# Nanobody variants against archaeal 30S ribosomal protein S17

Target, 30S ribosomal protein S17 from a Thermoproteota archaeon: MSSAERPKYEVKVIRLERAVRTRKEVKEKVKEMLGSSVVRKFSKDAVDCPVLGKRVSFVECYVCPNFIRRFKGVVHCRGEPISSSEE

Starting nanobody, numbered sequentially along the chain: QVQLQESGGGLVQPGGSLRLSCAASGFTFSNYLVYWVRQAPEKGLEWVSTIDKGGGDEYYKDSVKGRFTVSRDNAKNTLYLQMNSLKPEDAAQYYCAKLDRYSYGSGSYSDSRGQGTQVTVSS

Folding the sequences together gives this model.
């Protein structure tokens, strides 16, 4: 752990009452890496992304370049700028 | 250059064990998702197991839970799969796969895979 990457942000995972919207292409890619039942398990999980300034699904966060790990309900995030095409 | 080299496959009897390794080079291993897939003859690629980039949570296909253990050693740039209680249905070419590219705006992805290592289970 001492040589492990330190996050810029630690972001609590928020469990919602309804499934969080996730783009279809992202959902399909995450199914390839985690399986369908695991994606369904996390479908109501979200994070308030400090880089994008908005709430995103955990499923989308998982494939983000800034995602390091999820540990005890907290996402460790590199916090580097994301090319979101919003500009 | 991104390189992934799987090893540790072989011939084993049902109930036996194998430990697969995936040695990575040409990229900062700890920054990328690297995960296990397998392919049996006449079947498509099948996801097996994933571990978080930082070694946090582990995920398994239901049919391998309790028998397989995934791990990664980021200091050694290596992903592992300990396979116990092997069954004939586990016979396949096992690959590690790396998520090479992710574009948040477009949702585009690309993956690299190694050459694979063969696991054969026979009585």
């Amino acid at each position: 752990m001492s040589s492990a990457e330190r996050p810029k942000y630690e972001v609590k995972v928020i469990r919602l009452e309804r499934a969080v919207r996730t783009r279809k292409e992202v959902k399909e890619k995450v199914k390839e890496m985690l399986g369908s039942s695991v994606v369904r398990k996390f479908s109501k999980d979200a994070v308030d992304c400090p880089v994008l300034g908005k709430r995103v699904s955990f499923v989308e966060c998982y494939v983000c370049p800034n995602f390091i790990r999820r540990f005890k309900g907290v996402v460790h995030c590199r916090g580097e700028p994301i090319s979101s095409s919003e500009e | 250059q991104v390189q992934l080299q799987e090893s540790g496959g072989g011939l084993v009897q049902p109930g036996g064990s194998l430990r697969l390794s995936c040695a990575a080079s040409g990229f900062t291993f700890s920054n990328y998702l690297v995960y296990w897939v397998r392919q049996a003859p006449e079947k498509g690629l099948e996801w097996v197991s994933t571990i978080d980039k930082g070694g946090g949570d582990e995920y398994y296909k239901d049919s391998v839970k309790g028998r397989f253990t995934v791990s990664r050693d980021n200091a050694k740039n290596t992903l592992y799969l300990q396979m116990n209680s092997l069954k004939p249905e586990d016979a396949a070419q096992y690959y590690c796969a790396k998520l090479d590219r992710y574009s948040y705006g477009s949702g585009s992805y690309s993956d690299s895979r190694g050459q694979g290592t063969q696991v054969t289970v026979s009585s």

Every statement about binding rests on a score for a predicted interface, so structures and outcomes alike were computed, not measured.

1. Proline in place of binder Tyr102 and phenylalanine in place of Tyr104, both in CDR3, left predicted affinity about level with the starting design, which remained the reference. Tyr102 had lain against target Val63, Cys64 and Pro65, of which proline reached only the last. Phe104, lacking a hydroxyl, exchanged a hydrogen bond to target Glu60 for packing, and the loop lost its backbone bonds to target Arg23. New contacts from binder Leu99 and Tyr109 may have compensated.

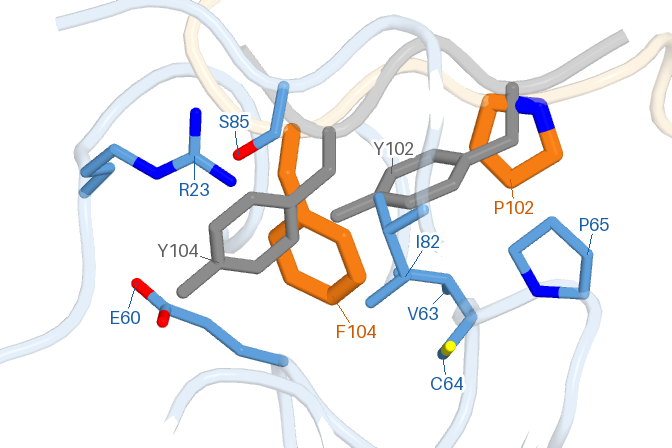
Phenylalanine in place of Tyr104 and proline in place of Tyr102, with old side chains in gray, new ones in orange and target residues, including Arg23, Glu60 and Pro65, in blue. Here and below, any dashes link polar atoms that lie close in one sampled model; the text counts only contacts that most of the models share.

2. Valine in place of Leu33 in CDR1 was predicted to impair binding. Both side chains touched target Met33 and Tyr62, so the contacts did not explain the loss, although the shorter valine may have filled this hydrophobic site less well.

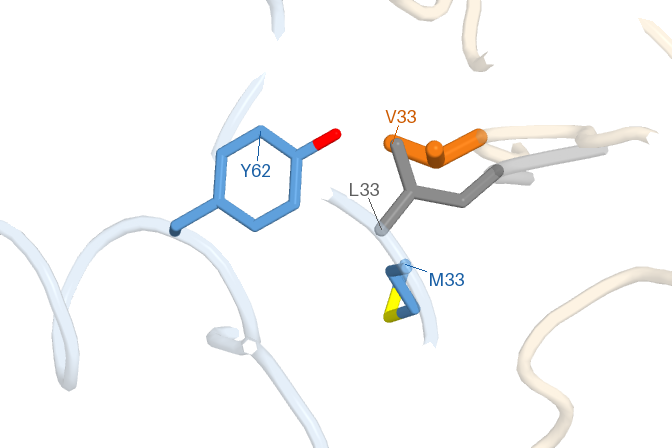
Valine in place of Leu33, beside target Met33 and Tyr62.

3. With isoleucine in place of Tyr59 in CDR2 and arginine in place of Gly107 in CDR3, predicted affinity decreased sharply. The mutant could not be placed reliably on the target. Tyr59 had covered target Leu34, Val38 and Phe42, while Gly107 had grazed target Arg23 and Glu25. Either the loss of aromatic packing or the added bulk at a glycine could have been responsible.

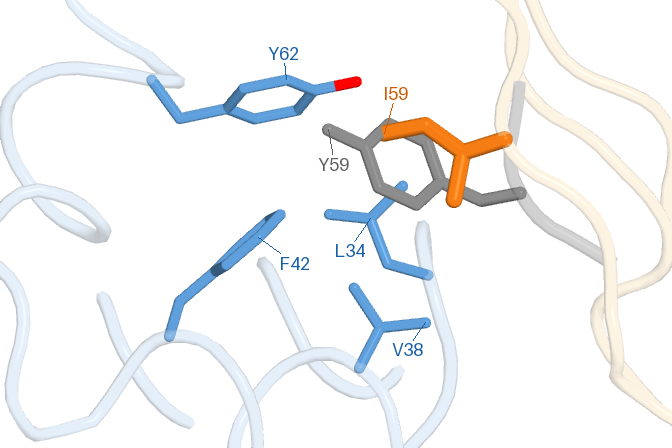
Isoleucine in place of Tyr59, with target Leu34, Val38, Phe42 and Tyr62.

4. The mutant with leucine in place of Ser106 and threonine in place of Asp111, both in CDR3, was superior by the score and became the reference. Asp111 had formed a salt bridge with target Lys29 but also sat near the negative charge of target Glu32. Neutral threonine only brushed the lysine, and Leu106 found no lasting partner. Relief of repulsion may have outweighed the lost bridge, though the mutations were not separated here.

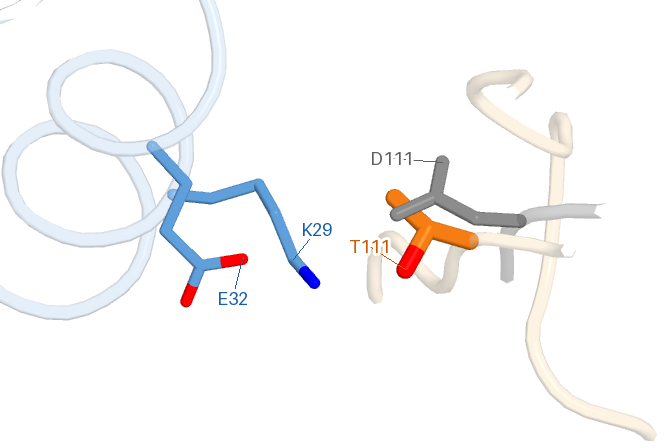
Threonine in place of Asp111, near target Lys29 and Glu32.

5. Arginine in place of Asn31, glutamate in place of Asp57 and arginine in place of Thr111, one in each CDR, made little difference by the score and were not retained. Arg31 gained a salt bridge to target Glu80 but put a positive charge beside target Arg78, formerly the asparagine's hydrogen-bond partner. Glu57 rested on target Arg70, and Arg111 paired with target Glu32. The binder also shifted, and its Tyr109 left target Val26, so gains and losses may have cancelled.

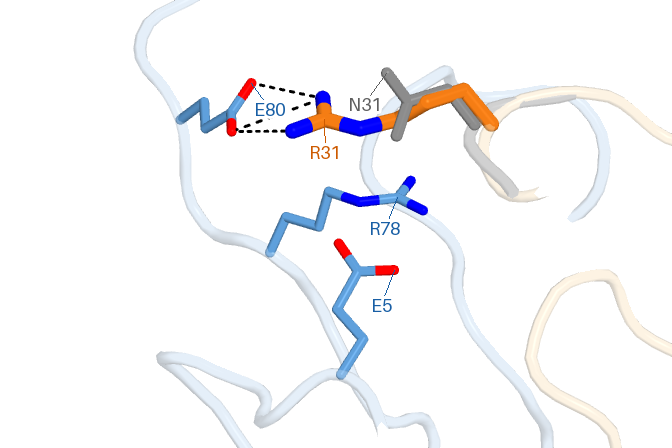
Arginine in place of Asn31, with target Glu5, Arg78 and Glu80.

6. Predicted affinity increased with glutamine in place of Gly54, leucine in place of Gly105 and phenylalanine in place of Tyr109, and all three entered the reference. In CDR2, Gln54 added hydrogen bonds to target Glu5 and packed against target Ile68, where glycine had made a backbone bond. In CDR3, Leu105 reached target Ile82 and bonded through its backbone to target Arg23. Phe109 kept the tyrosine's contacts with target Val26, Lys29 and Val63, suggesting that the hydroxyl was dispensable. No single mutation could be credited.

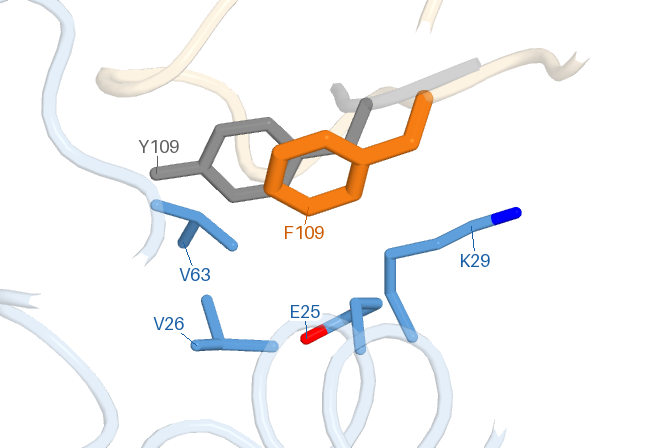
Phenylalanine in place of Tyr109, with target Glu25, Val26, Lys29 and Val63.

7. A mutant carrying valine in place of Lys53 in CDR2 and phenylalanine in place of Tyr104 was expected to be a much weaker binder. Lys53 had hydrogen-bonded to the backbone of target Phe67 and Ile68, whereas valine hardly reached the surface. Phe104 preserved the ring's packing but lost the hydrogen bonds to target Glu60. Since mutant 1 had tolerated Phe104, losing the lysine was the likelier cause, despite its nearness to the like charge of target Arg78.

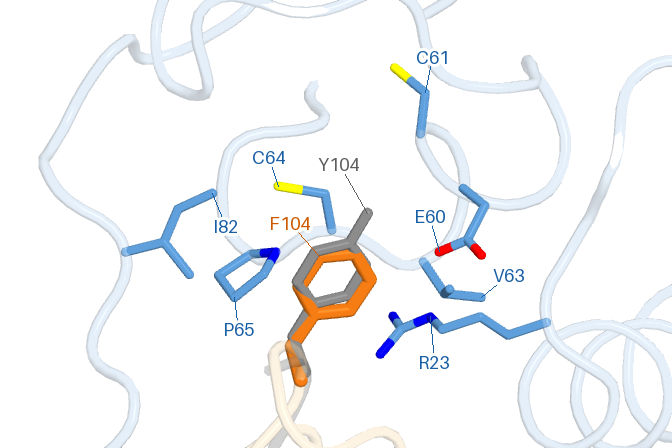
Phenylalanine in place of Tyr104, with target residues including Glu60, Val63, Pro65 and Ile82.

8. Tyrosine in place of Leu33, serine in place of Tyr104 and glutamine in place of Leu106 were together predicted to impair binding severely. Tyr33 added contact with target Phe67 and a bond to the backbone of target Tyr62, and Gln106 stayed peripheral. Serine, however, gave up all the ring's packing across target Glu60, Val63, Cys64, Pro65 and Ile82, a loss that plausibly dominated.

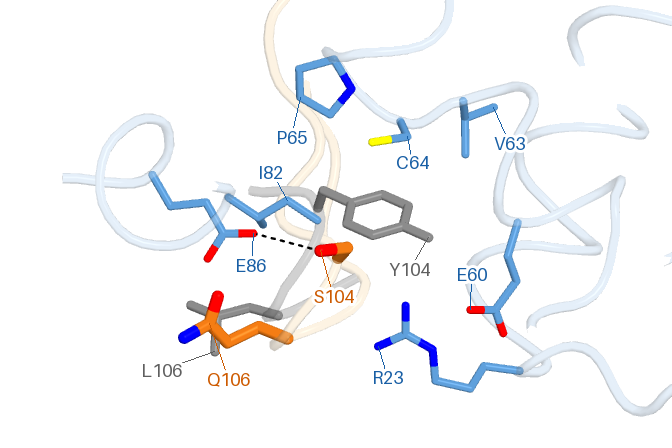
Serine in place of Tyr104 and glutamine in place of Leu106, with target residues including Arg23, Glu60 and Ile82.

9. Glutamate in place of Asp100 and phenylalanine in place of Leu105, both in CDR3, left predicted affinity essentially unchanged, and the reference stood. Neither acidic residue engaged the target steadily. Phe105 spread over target Ile82, Ser83 and Ser84 but lost the backbone bond to target Arg23, which bonded to binder Tyr102 instead.

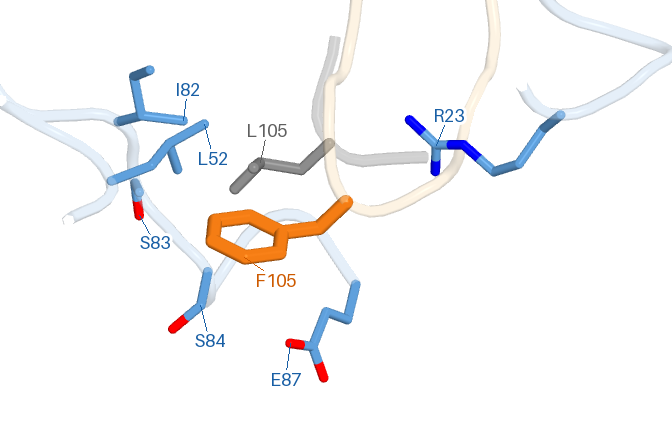
Phenylalanine in place of Leu105, with target residues including Arg23, Ile82, Ser83 and Ser84.

10. Isoleucine in place of Gly56 in CDR2, with asparagine in place of Asp100, was inferior by the score. Neither new side chain made a stable target contact. Despite some gains elsewhere, binder Asp52 lost its hydrogen bond to target Tyr62, and binder Leu105 parted from target Ile82. A branched residue replacing a flexible glycine may have distorted CDR2.

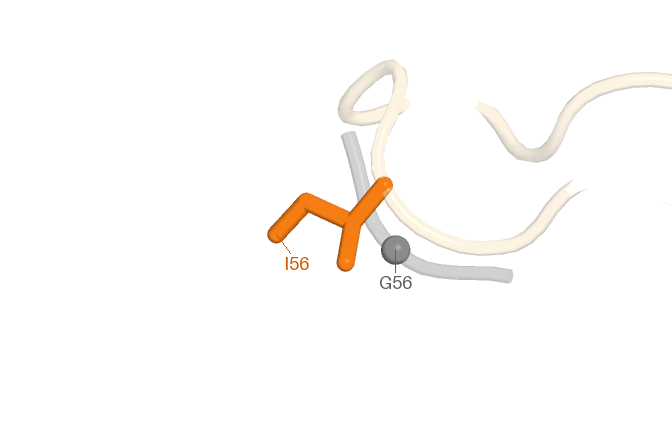
Isoleucine in place of Gly56, with the old binder laid onto the new pose and no target residue close enough to draw.

11. Histidine in place of Gln54 was comparable to the reference by the score and was not adopted. The ring lay against target Arg69, giving up the glutamine's bonds to target Glu5 and its contact with target Ile68, while binder Tyr102 gained a bond to target Arg23. The glutamine's particular interactions therefore appeared replaceable.

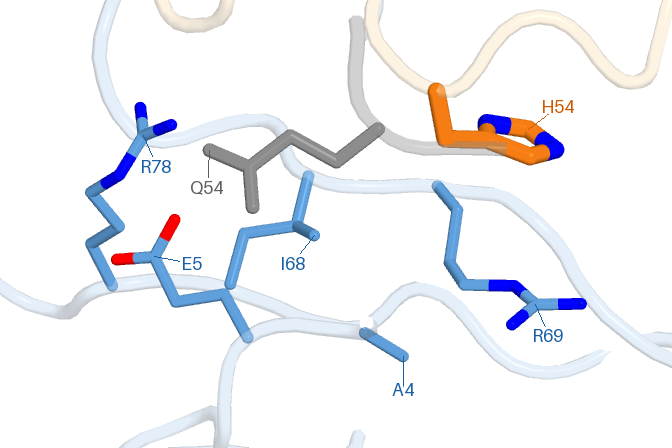
Histidine in place of Gln54, with target residues including Glu5, Ile68 and Arg69.

12. Predicted affinity decreased with proline in place of Tyr102 and tyrosine in place of Phe109. Proline touched target Pro65 but lost the hydrogen bond to the backbone of target Val63, and Tyr109 no longer met that valine either. This double withdrawal may explain the result. The same two residues had been tolerated in mutant 1, so their cost seemed to depend on the surrounding sequence.

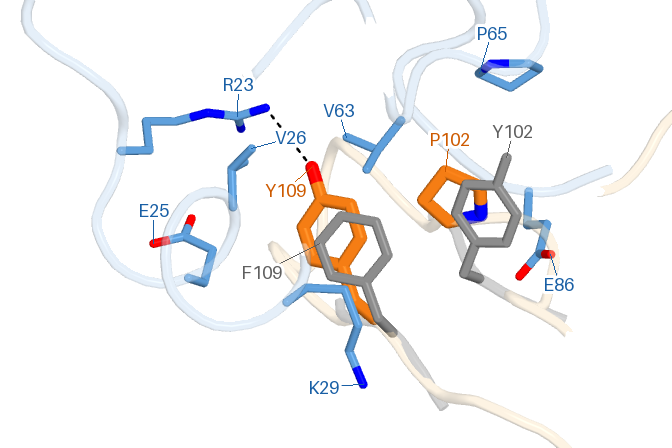
Tyrosine in place of Phe109 and proline in place of Tyr102, with target residues including Val26, Lys29, Val63 and Pro65.

13. Tryptophan in place of Asp57 and isoleucine in place of Tyr104 were expected to give a weaker binder. Asp57 had held target Arg70 through a salt bridge and a backbone bond, and tryptophan kept neither. Ile104 abandoned the tyrosine's site around target Glu60 and Pro65 for target Val26 and Lys29. The binder moved on the surface, and its Asp52 lost the bond to target Tyr62. Either mutation could have driven the shift.

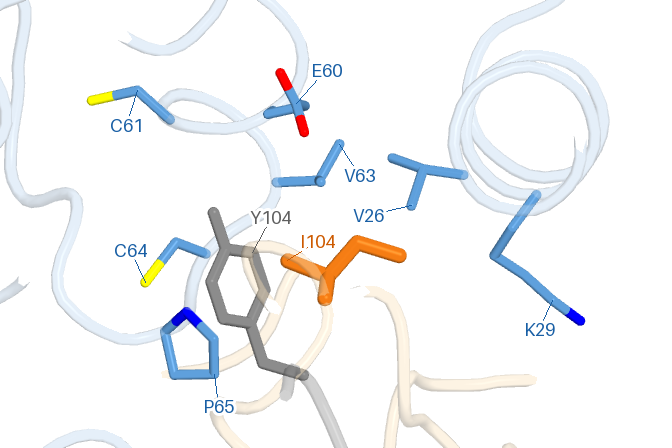
Isoleucine in place of Tyr104, with target residues including Val26, Lys29, Glu60 and Pro65.

14. Leucine in place of Tyr35 in CDR1 was enough to decrease predicted affinity greatly. The tyrosine had pressed against target Met33, which leucine scarcely reached. The pose changed, and binder Trp47 and Thr50 both lost their hydrogen bonds to that methionine's backbone. The ring thus appeared to support a wider network than its own contact suggested.

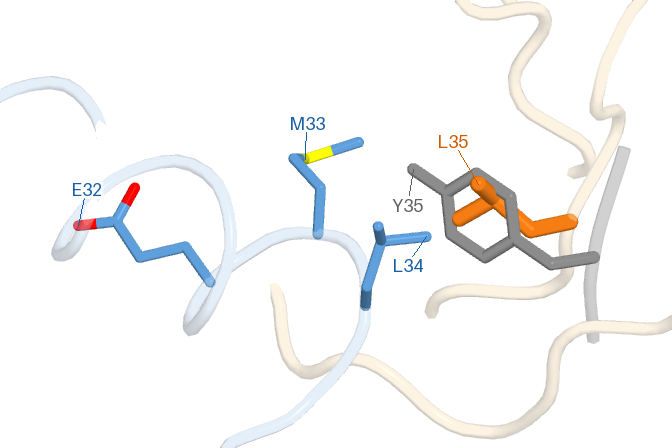
Leucine in place of Tyr35, with target Glu32, Met33 and Leu34.

15. Serine in place of Leu106, a return to the starting residue, was predicted to improve binding and gave the new reference. Both residues merely skimmed target Arg23, so the effect was probably indirect, perhaps because a small polar residue suited the loop better. Binder Thr50 gained contact with target Tyr62 and binder Tyr102 bonded to target Arg23, although Leu105 left target Ile82. The result also pointed to Thr111 as the likelier source of the gain in mutant 4.

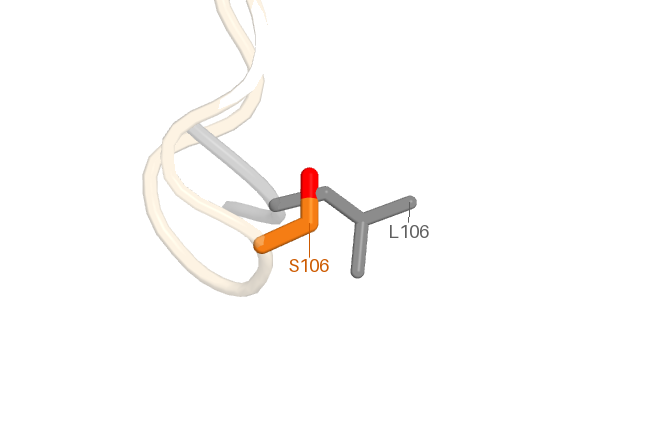
Serine in place of Leu106, with no target residue near enough to draw.

16. The combination of histidine in place of Tyr35, tryptophan in place of Leu99 and tyrosine in place of Arg101 was far inferior by the score. No dependable model of the complex emerged. In the reference, Tyr35 and CDR3 Leu99 both met target Met33, while Arg101 lay at the margin near target Glu86. Disruption around the methionine would fit mutant 14, but the cause could not be isolated.

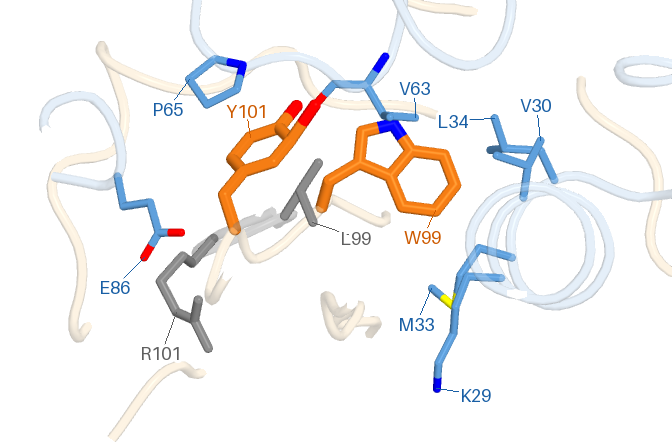
Tryptophan in place of Leu99 and tyrosine in place of Arg101, with target residues including Met33, Val63 and Glu86.

17. With glutamate in place of Asp52 in CDR2 and arginine in place of Ser103 in CDR3, predicted affinity decreased steeply. Asp52 had fitted against target Phe67 and Arg69 while hydrogen-bonding to target Tyr62 and the backbone of target Arg70. Glutamate kept only glancing contact, suggesting that length mattered even with the charge conserved, and neighbouring Lys53 lost its backbone bond to target Ile68. Arg103 bonded to the backbone of target Glu86, but a share in the loss could not be excluded.

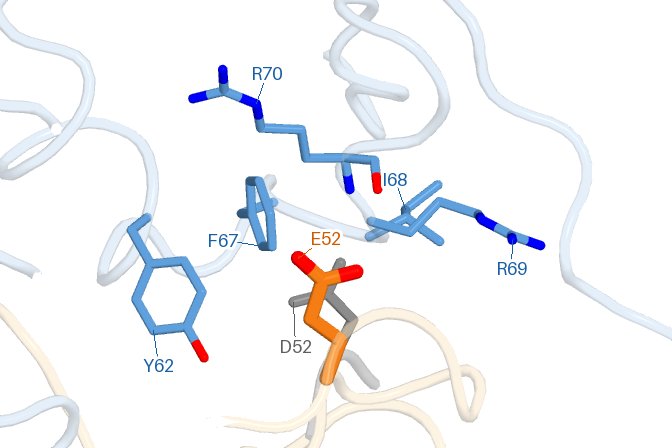
Glutamate in place of Asp52, with target Tyr62, Phe67, Ile68, Arg69 and Arg70.

18. Phenylalanine in place of both Tyr102 and Tyr104, with arginine in place of Ser103, was predicted to impair binding. The rings retained much of their packing, but Phe102 lacked the hydrogen bonds to target Arg23 and Glu60, and Phe104 lacked the one to target Lys54. Arg103 contacted target Glu86 and Glu87. The hydroxyls may have mattered on this charged surface, although Arg103 had also been present in mutant 17.

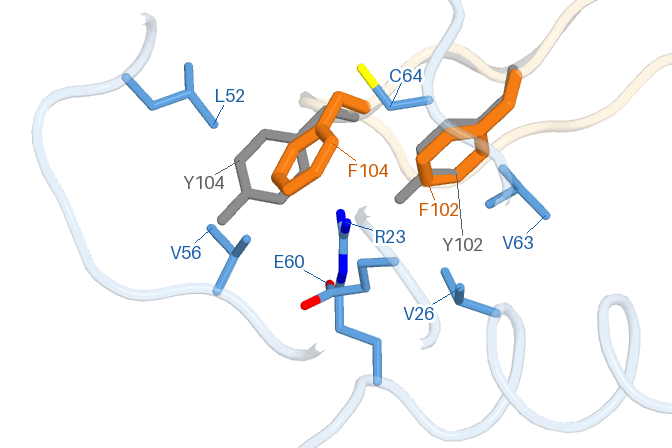
Phenylalanine in place of Tyr102 and Tyr104, with target residues including Arg23, Val26, Leu52 and Glu60.

19. Valine in place of Lys53, aspartate in place of Gly56 and glycine in place of Tyr102 were expected to yield a far weaker binder. Valine touched target Ile68 but again lost the lysine's bonds to the target backbone. Glycine removed the tyrosine's hydrogen bonds and its packing against target Val26 and Val63, and the binder shifted. A new salt bridge from Asp56 to target Arg69 apparently could not offset these losses.

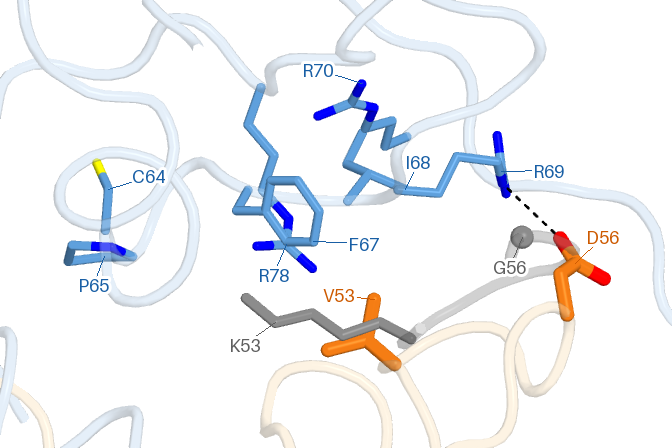
Valine in place of Lys53 and aspartate in place of Gly56, with target residues including Cys64, Phe67, Ile68 and Arg69.

Mutant 15 was the best of the series, far superior to the start by the score and with a confidently predicted interface. It carried glutamine in place of Gly54, leucine in place of Gly105, phenylalanine in place of Tyr109 and threonine in place of Asp111.

Final sequence: QVQLQESGGGLVQPGGSLRLSCAASGFTFSNYLVYWVRQAPEKGLEWVSTIDKQGGDEYYKDSVKGRFTVSRDNAKNTLYLQMNSLKPEDAAQYYCAKLDRYSYLSGSFSTSRGQGTQVTVSS

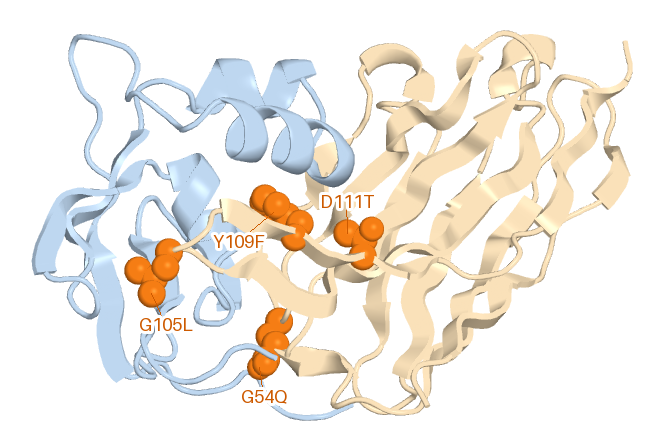
The final complex, with the target in pale blue, the binder in pale orange and side chains that differ from the start as orange spheres.

Overall, the predictions favored large hydrophobic side chains around target Met33, Leu34 and Tyr62, supplied by binder Leu33, Tyr35, Tyr59, Leu99 and framework Trp47, with Trp47 and Thr50 also bonding to the target backbone. Along target Phe67 to Arg70, they favored precise hydrogen bonding from CDR2: a short aspartate at 52 and a lysine at 53, with glutamine or histidine acceptable at 54. In CDR3 they favored tyrosines at 102 and 104, which combined packing with polar bonds, a phenylalanine at 109 against target Val26 and Val63, serine over leucine at 106, and probably a neutral residue over aspartate at 111, near target Glu32.

The clearest changes to avoid were the smaller side chains tested singly at binder positions 33 and 35. Combined mutations also argued against lengthening Asp52, shortening Lys53, removing the rings at 59 and 104, or adding bulk at Gly56 and Gly107. Mutants that gained salt bridges at the edges were not predicted to bind better.